Target, the GIY-YIG domain of excinuclease ABC subunit C from Gemmata: MPFWNAKGYRFDVGNLPAVGGVYGILNSARSVIYVGRTEDLSRRIGEHRNNRYHCMHRYDPVSIVFEVITTEKERIIRERTLIAEYGPPCNKTC

Starting nanobody (VHH): QVQLVESGGGLVQAGDSLRLSCAASGRTFGTKYMGWFRQALGKEREFVAVIHLSLGTTYYTDSVKGRFTISRDNAKNTVYLQMNSLKPEDTAVYYCARASLNFHIGIADDETYDYWGQGTQVTVSS

Backbone model:
Amino acid sequence: MPFWNAKGYRFDVGNLPAVGGVYGILNSARSVIYVGRTEDLSRRIGEHRNNRYHCMHRYDPVSIVFEVITTEKERIIRERTLIAEYGPPCNKTC
Amino acid sequence: QVQLVESGGGLVQAGDSLRLSCAASGRTFGTKYMGWFRQALGKEREFVAVIHLSLGTTYYTDSVKGRFTISRDNAKNTVYLQMNSLKPEDTAVYYCARASLNFHIGIADDETYDYWGQGTQVTVSS
């Protein structure tokens, strides 16, 4: 299943809530370039903005979509589902 | 072209059940997701449920989870919505919809869906 809602937040300045969830980083073509999970969406996006070495910065991060999920078990399952759905270039591992 | 025809709406009492049907015809090849939306009087149309036609996986809005069940019969090109334990708040016109073949995000957004039925009225009296 794809992300629930297409409403995007700006990657560079978006004010995400300080709650747990799963998120997608989108380029200007609205392609999903990275999927992650966190216990704090606000903190994690701030970390991504400040980490210039992360793969996502090579793929033009423009916007963020997210889903609020309060348990780690559900976040893990949903993150895996979203990675399988989109095959993001920055989630590829061997 | 895809045509969608809903049926099974009606007037029922709170606690009753109804089953909606959505028959798809035309160029249905490649269809991946089918969904149900509803619109109550004076409100915006809202997402209810979606099914992946091949995998059978489903997703529901919170207010219907555990009461409504979406299913499909691929041989008949038909999708169903079984509505149990109906409440007055479920009163709406129910629409069947087909997700665009090229969508990327927003499975619950009505802009994701390119073909819509005419709707069937469901009225739940208290």

The site comprised the target's N-terminal loop (M1 to A6), loop residues R30 and V32, strand residues L26 and V65, and helical E85 and Y86. Numbering is sequential along each chain, not an antibody scheme. All structures and binding effects here are computed predictions, so they may be mistaken.

Edits are always in the nanobody. Each variant was compared with the parent, the best design up to then, and its edits were dropped unless it became the new parent. The starting design had no reliable placement on the target.

## Variant 1

H104N/G106N, both in CDR3, decreased predicted affinity. Neither parent nor variant settled on the target, so contacts could not explain the drop.

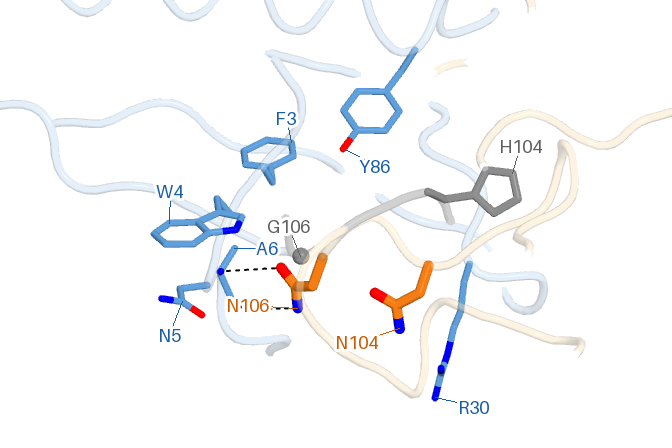
H104N/G106N near target F3, W4 and Y86, with old side chains in gray, new ones in orange and target residues in blue. Each close-up shows one of several predicted models, with close polar atoms joined by dashes; the text goes by what most predictions agree on, which may be fewer bonds.

## Variant 2

Y33K/G106Y was expected to reduce affinity. It put a positive charge into CDR1 and a bulky ring into CDR3, but the pose remained too uncertain to interpret.

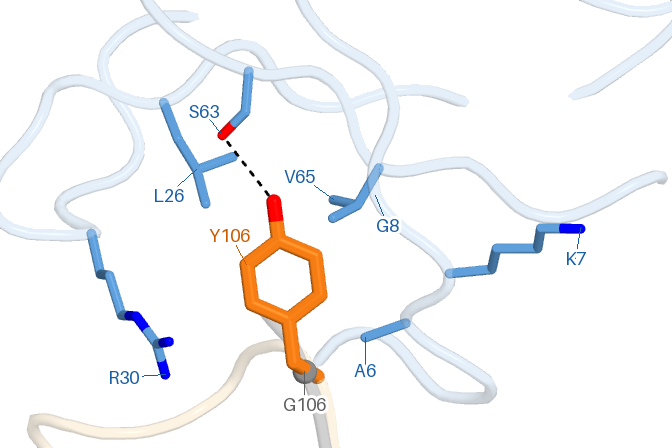
G106Y near target A6, L26 and V65, with the old binder laid onto the new pose.

## Variant 3

With F103H/A108T in CDR3, the modelled interaction got stronger, and this became the parent. A defined pose appeared, in which T108 lay against target W4 and hydrogen-bonded to its backbone through both main chain and side chain, the latter impossible for alanine. H103 only grazed target A29, R30 and S31. The contacts suggested a larger role for threonine, though neither edit was tried alone.

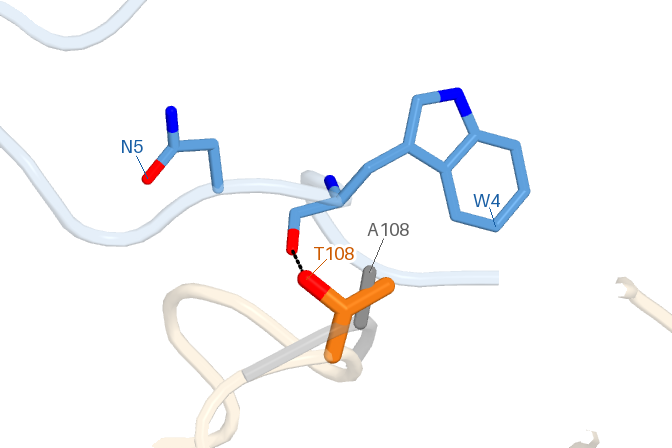
A108T beside target W4 and N5.

## Variant 4

Y33H/Y59I sharply decreased predicted affinity, and the pose became unreliable. Y33 had touched target M1, P2 and E85 and hydrogen-bonded to E85, while Y59 in CDR2 had rested on W4. The shorter histidine may have failed to reach E85, but either edit could have been responsible.

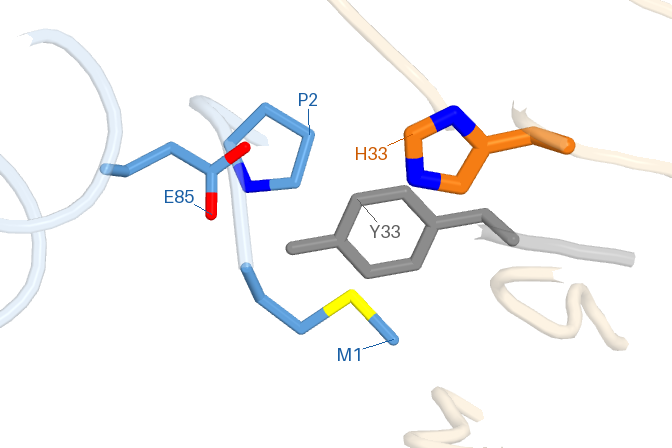
Y33H beside target M1, P2 and E85.

## Variant 5

I105V/T108P was much less likely to bind, by the model, and had no dependable placement. I105 had contacted target A6, L26 and Y86, and valine shortened it slightly. Proline lacks both the backbone NH and the hydroxyl of T108, so it plausibly disrupted the hydrogen bonding to W4.

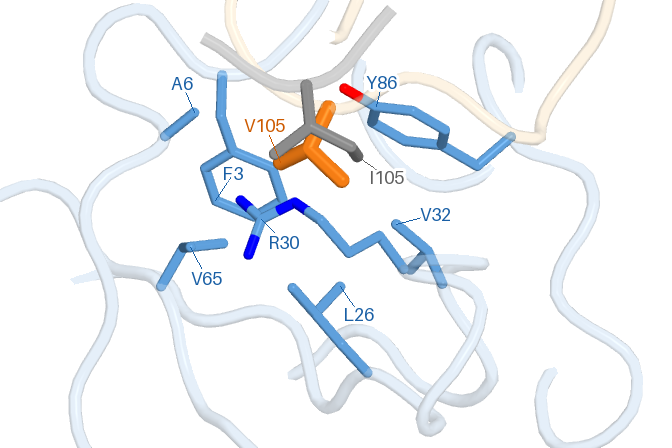
I105V among target A6, L26, V65 and Y86.

## Variant 6

V50L/I105F was expected to reduce affinity greatly, and the docking became uncertain. V50 in CDR2 had sat against target M1, and I105 against A6, L26 and Y86. Both replacements were hydrophobic but larger, so crowding at either spot was a possible cause.

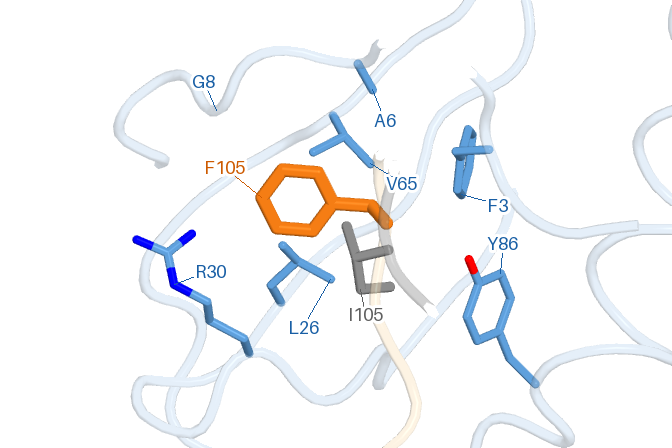
I105F among target A6, L26, V65 and Y86.

## Variant 7

After G106Q/I107T, the modelled interaction got far weaker and the pose was lost. G106 had paired its backbone with target F3, and I107 with F3 and W4, while also covering P2 and W4. Glutamine may have hindered a conformation open to glycine, or threonine may have been too small and polar for that surface.

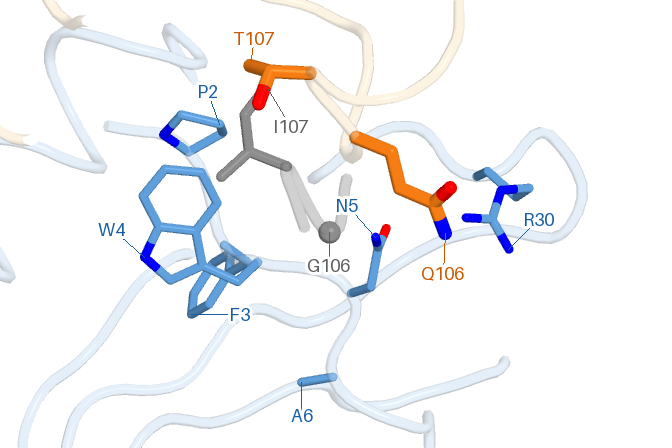
G106Q/I107T along target P2, F3 and W4.

## Variant 8

Predicted affinity decreased steeply with H52N/T108G, leaving no trustworthy pose. H52 in CDR2 had only brushed target M1, whereas T108 had bonded to W4. Glycine removed the hydroxyl and loosened the backbone, a plausible cause, though H52N could also have contributed.

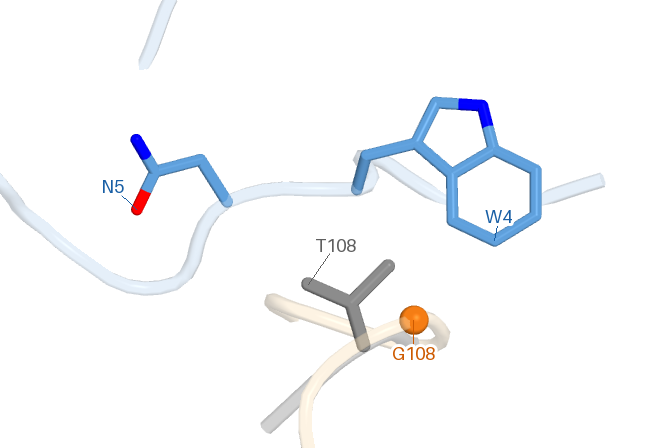
T108G beside target W4 and N5.

## Variant 9

Y59N alone was expected to enhance affinity and was carried forward. Asparagine kept the contact with target W4, and the nanobody's framework F47 now met W4 too. Removing the large tyrosine ring probably let the tryptophan settle closer to the framework.

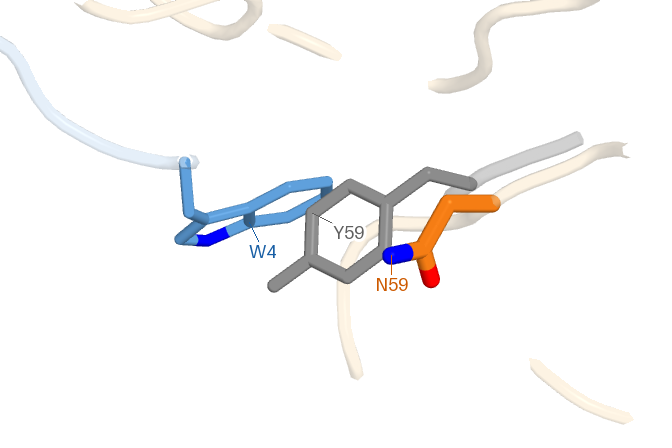
Y59N beside target W4.

## Variant 10

H104G/T108S made the modelled interaction much weaker. S108 retained threonine's contacts with target W4, but G104 lost histidine's contact with P2 and its backbone hydrogen bond to Y86. The bond between G106 and target F3 also vanished, although I105 gained contact with V65 and a backbone hydrogen bond to Y86. This pointed toward a loop loosened at 104, without clearing serine.

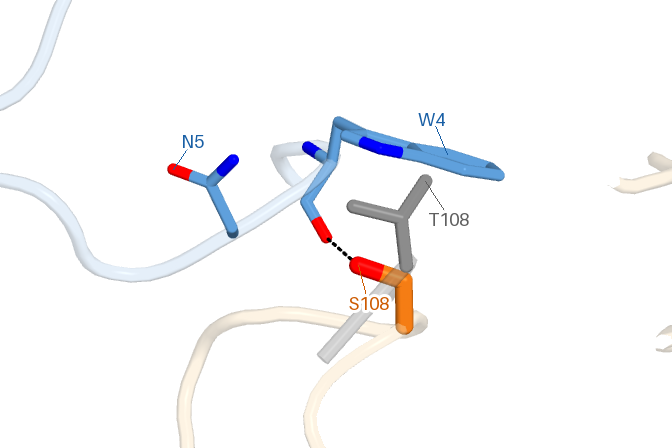
T108S beside target W4 and N5.

## Variant 11

G30S/N59A/H104P greatly increased predicted affinity and became the parent. P104 kept the contact with target P2 and the backbone hydrogen bond to Y86, and its ring may have stiffened CDR3 in a suitable shape. A59 reached M1 as well as W4, consistent with a small side chain fitting there. Like the glycine before it, S30 in CDR1 made no lasting contact.

Nearby, H103 gained hydrogen bonds to the side chain and backbone of target E85, plus contact with Y86, while nanobody K32 lost a salt bridge to E85. None of the edits could be credited alone.

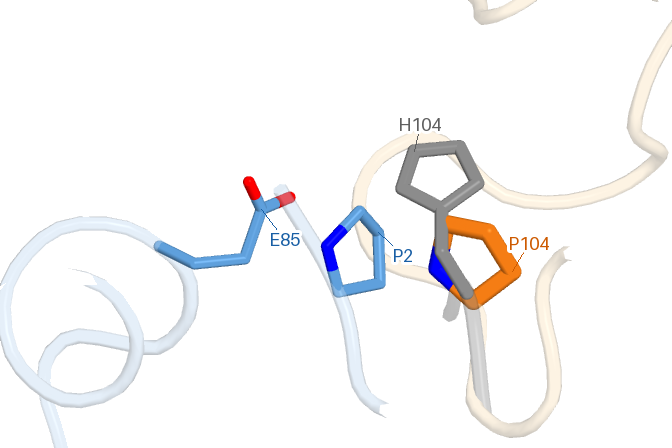
H104P beside target P2 and E85.

## Variant 12

I105V on its own left predicted affinity about the same. Valine kept target L26, V65 and Y86 but gave up A6 and V32, while nanobody D109 picked up contact with A6. This largely hydrophobic patch apparently tolerated a slightly shorter branched residue.

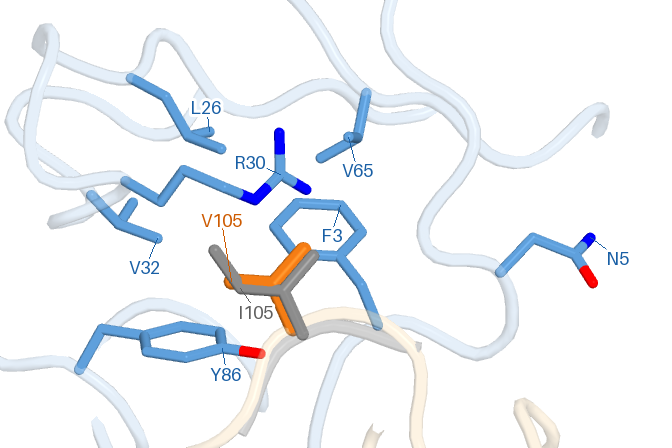
I105V among target L26, V32, V65 and Y86.

## Variant 13

D110E/T112N was about as likely to bind as the parent, by the model. Neither CDR3 position engaged the target steadily, before or after. Elsewhere, I105 traded target A6 for R30.

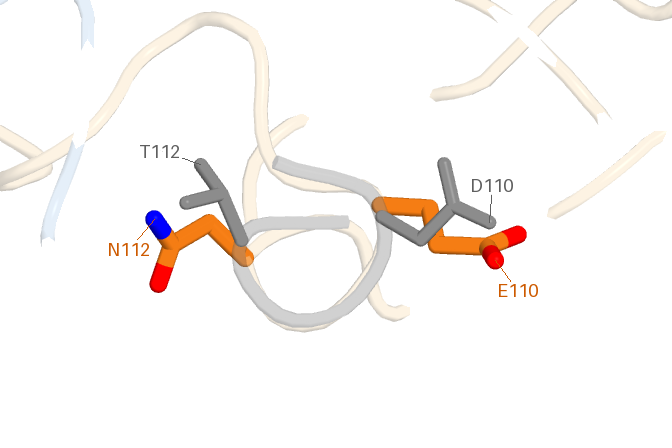
D110E/T112N, with no target residue close enough to draw.

## Variant 14

H52S/I105V was expected to reduce affinity substantially. V105 again lost target A6 and V32. H52 had no lasting contact, and S52 only skimmed M1, but Y33 lost its packing against E85 while H103 gained some. Since I105V alone was neutral on this parent, H52S or the combination was implicated, perhaps because histidine helped position Y33.

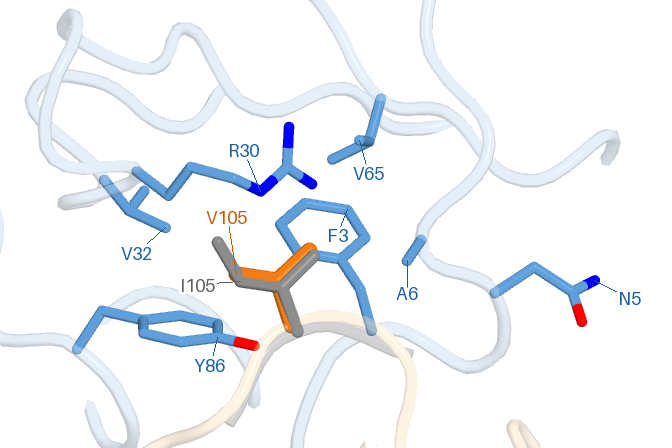
I105V among target A6, V32, V65 and Y86.

## Variant 15

The modelled interaction got weaker with K32Y/H52S/N102R. Neither residue at 32 made steady contact, and R102 in CDR3 only grazed target E85, as asparagine had, forming no salt bridge. S52 again skimmed M1 and Y33 again lost its packing against E85, which fitted a supporting role for H52 without proving it.

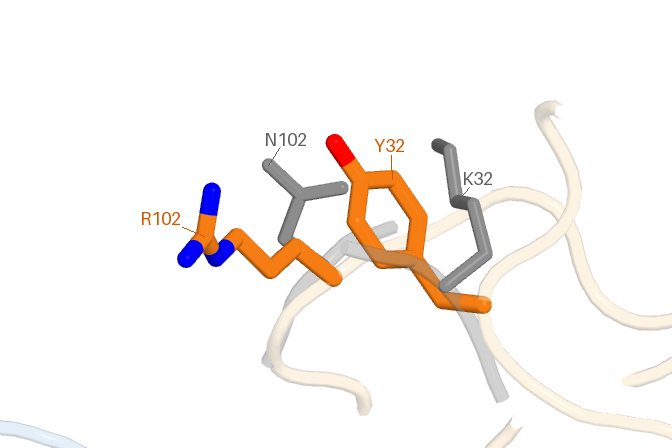
K32Y/N102R, with no target residue near enough to show.

## Variant 16

T112N alone barely changed predicted affinity. Neither residue held a contact with the target, and I105 slipped away from target A6 at no evident cost.

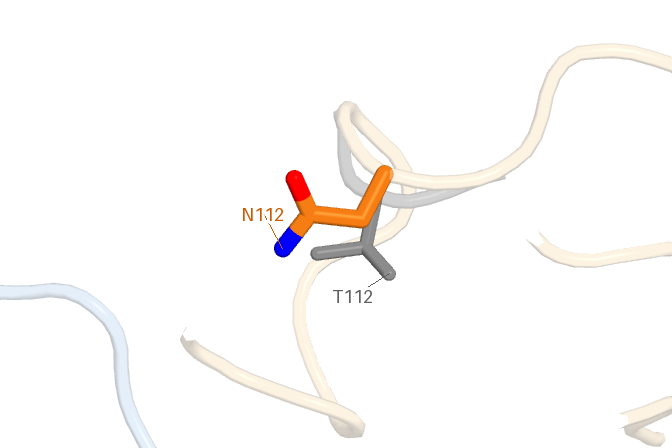
T112N, with no target residue within drawing range.

## Variant 17

L55S/A99S/I105V was far less likely to bind, by the model, and could not be placed reliably. L55 in CDR2 and A99 in CDR3 had no steady target contacts, and I105V alone had been tolerated. Direct contacts did not explain this, though the serines may have disturbed the loops' shape.

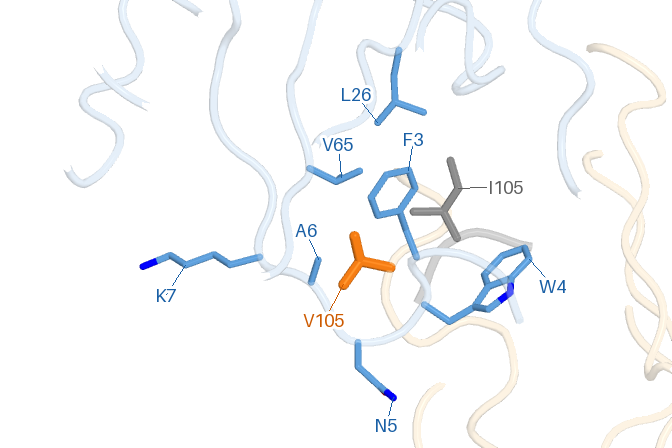
I105V near target F3, A6, L26 and V65.

## Variant 18

Y33R/T108S decreased predicted affinity markedly, and the pose became uncertain. Arginine could in principle pair with target E85, but it lacked the ring that Y33 had laid against M1 and P2. T108 had bonded to W4 and, in this parent, N5. Serine had kept the W4 contacts in variant 10, suggesting Y33R as the cause, but both serine variants fared badly.

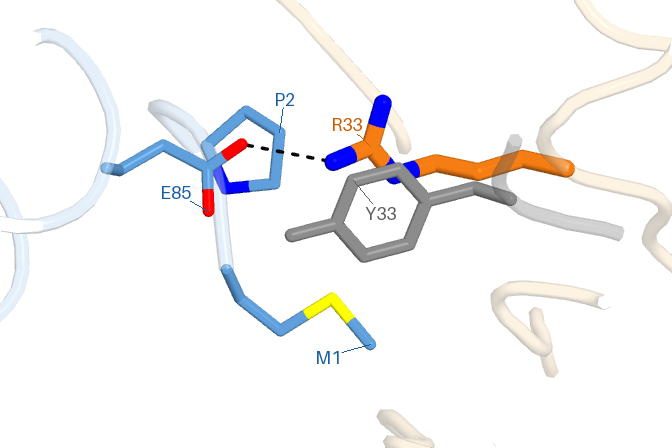
Y33R beside target M1, P2 and E85.

## The final design

The best design was variant 11, carrying G30S/Y59A/F103H/H104P/A108T relative to the start. Its predicted affinity was far higher, and its interface was modelled with confidence.

Final sequence: QVQLVESGGGLVQAGDSLRLSCAASGRTFSTKYMGWFRQALGKEREFVAVIHLSLGTTAYTDSVKGRFTISRDNAKNTVYLQMNSLKPEDTAVYYCARASLNHPIGITDDETYDYWGQGTQVTVSS

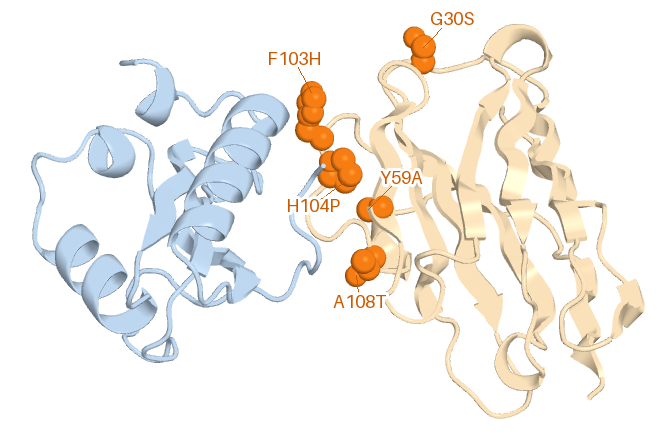
The whole final complex, with the target in pale blue, the binder in pale orange and side chains that differ from the start as orange spheres.

## What this target wants

The predictions favored a CDR3 running along the target's N-terminal loop, with G106, I107 and T108 pairing their backbones with F3 and W4. Threonine at 108 added a hydroxyl for hydrogen bonding, and D109 bonded to the backbone of A6. Hydrophobic F47, V50 and I107, with a small residue at 59, covered target M1, P2 and W4.

Position 105 suited a branched aliphatic side chain, isoleucine or valine, against target L26, V65 and Y86. Around E85 and Y86, the model favored tyrosine at 33 and histidine at 103 for hydrogen bonding, with rigid proline at 104. Positions 110 and 112 tolerated the polar swaps tried.

The predictions argued against replacing Y33, G106, I107 or T108, adding bulk at 50 or 105, and putting glycine at 104. They also cautioned against changing H52, L55 or A99, despite their lack of steady contacts. All these warnings came from combined edits, so the blame on any single position remained an inference.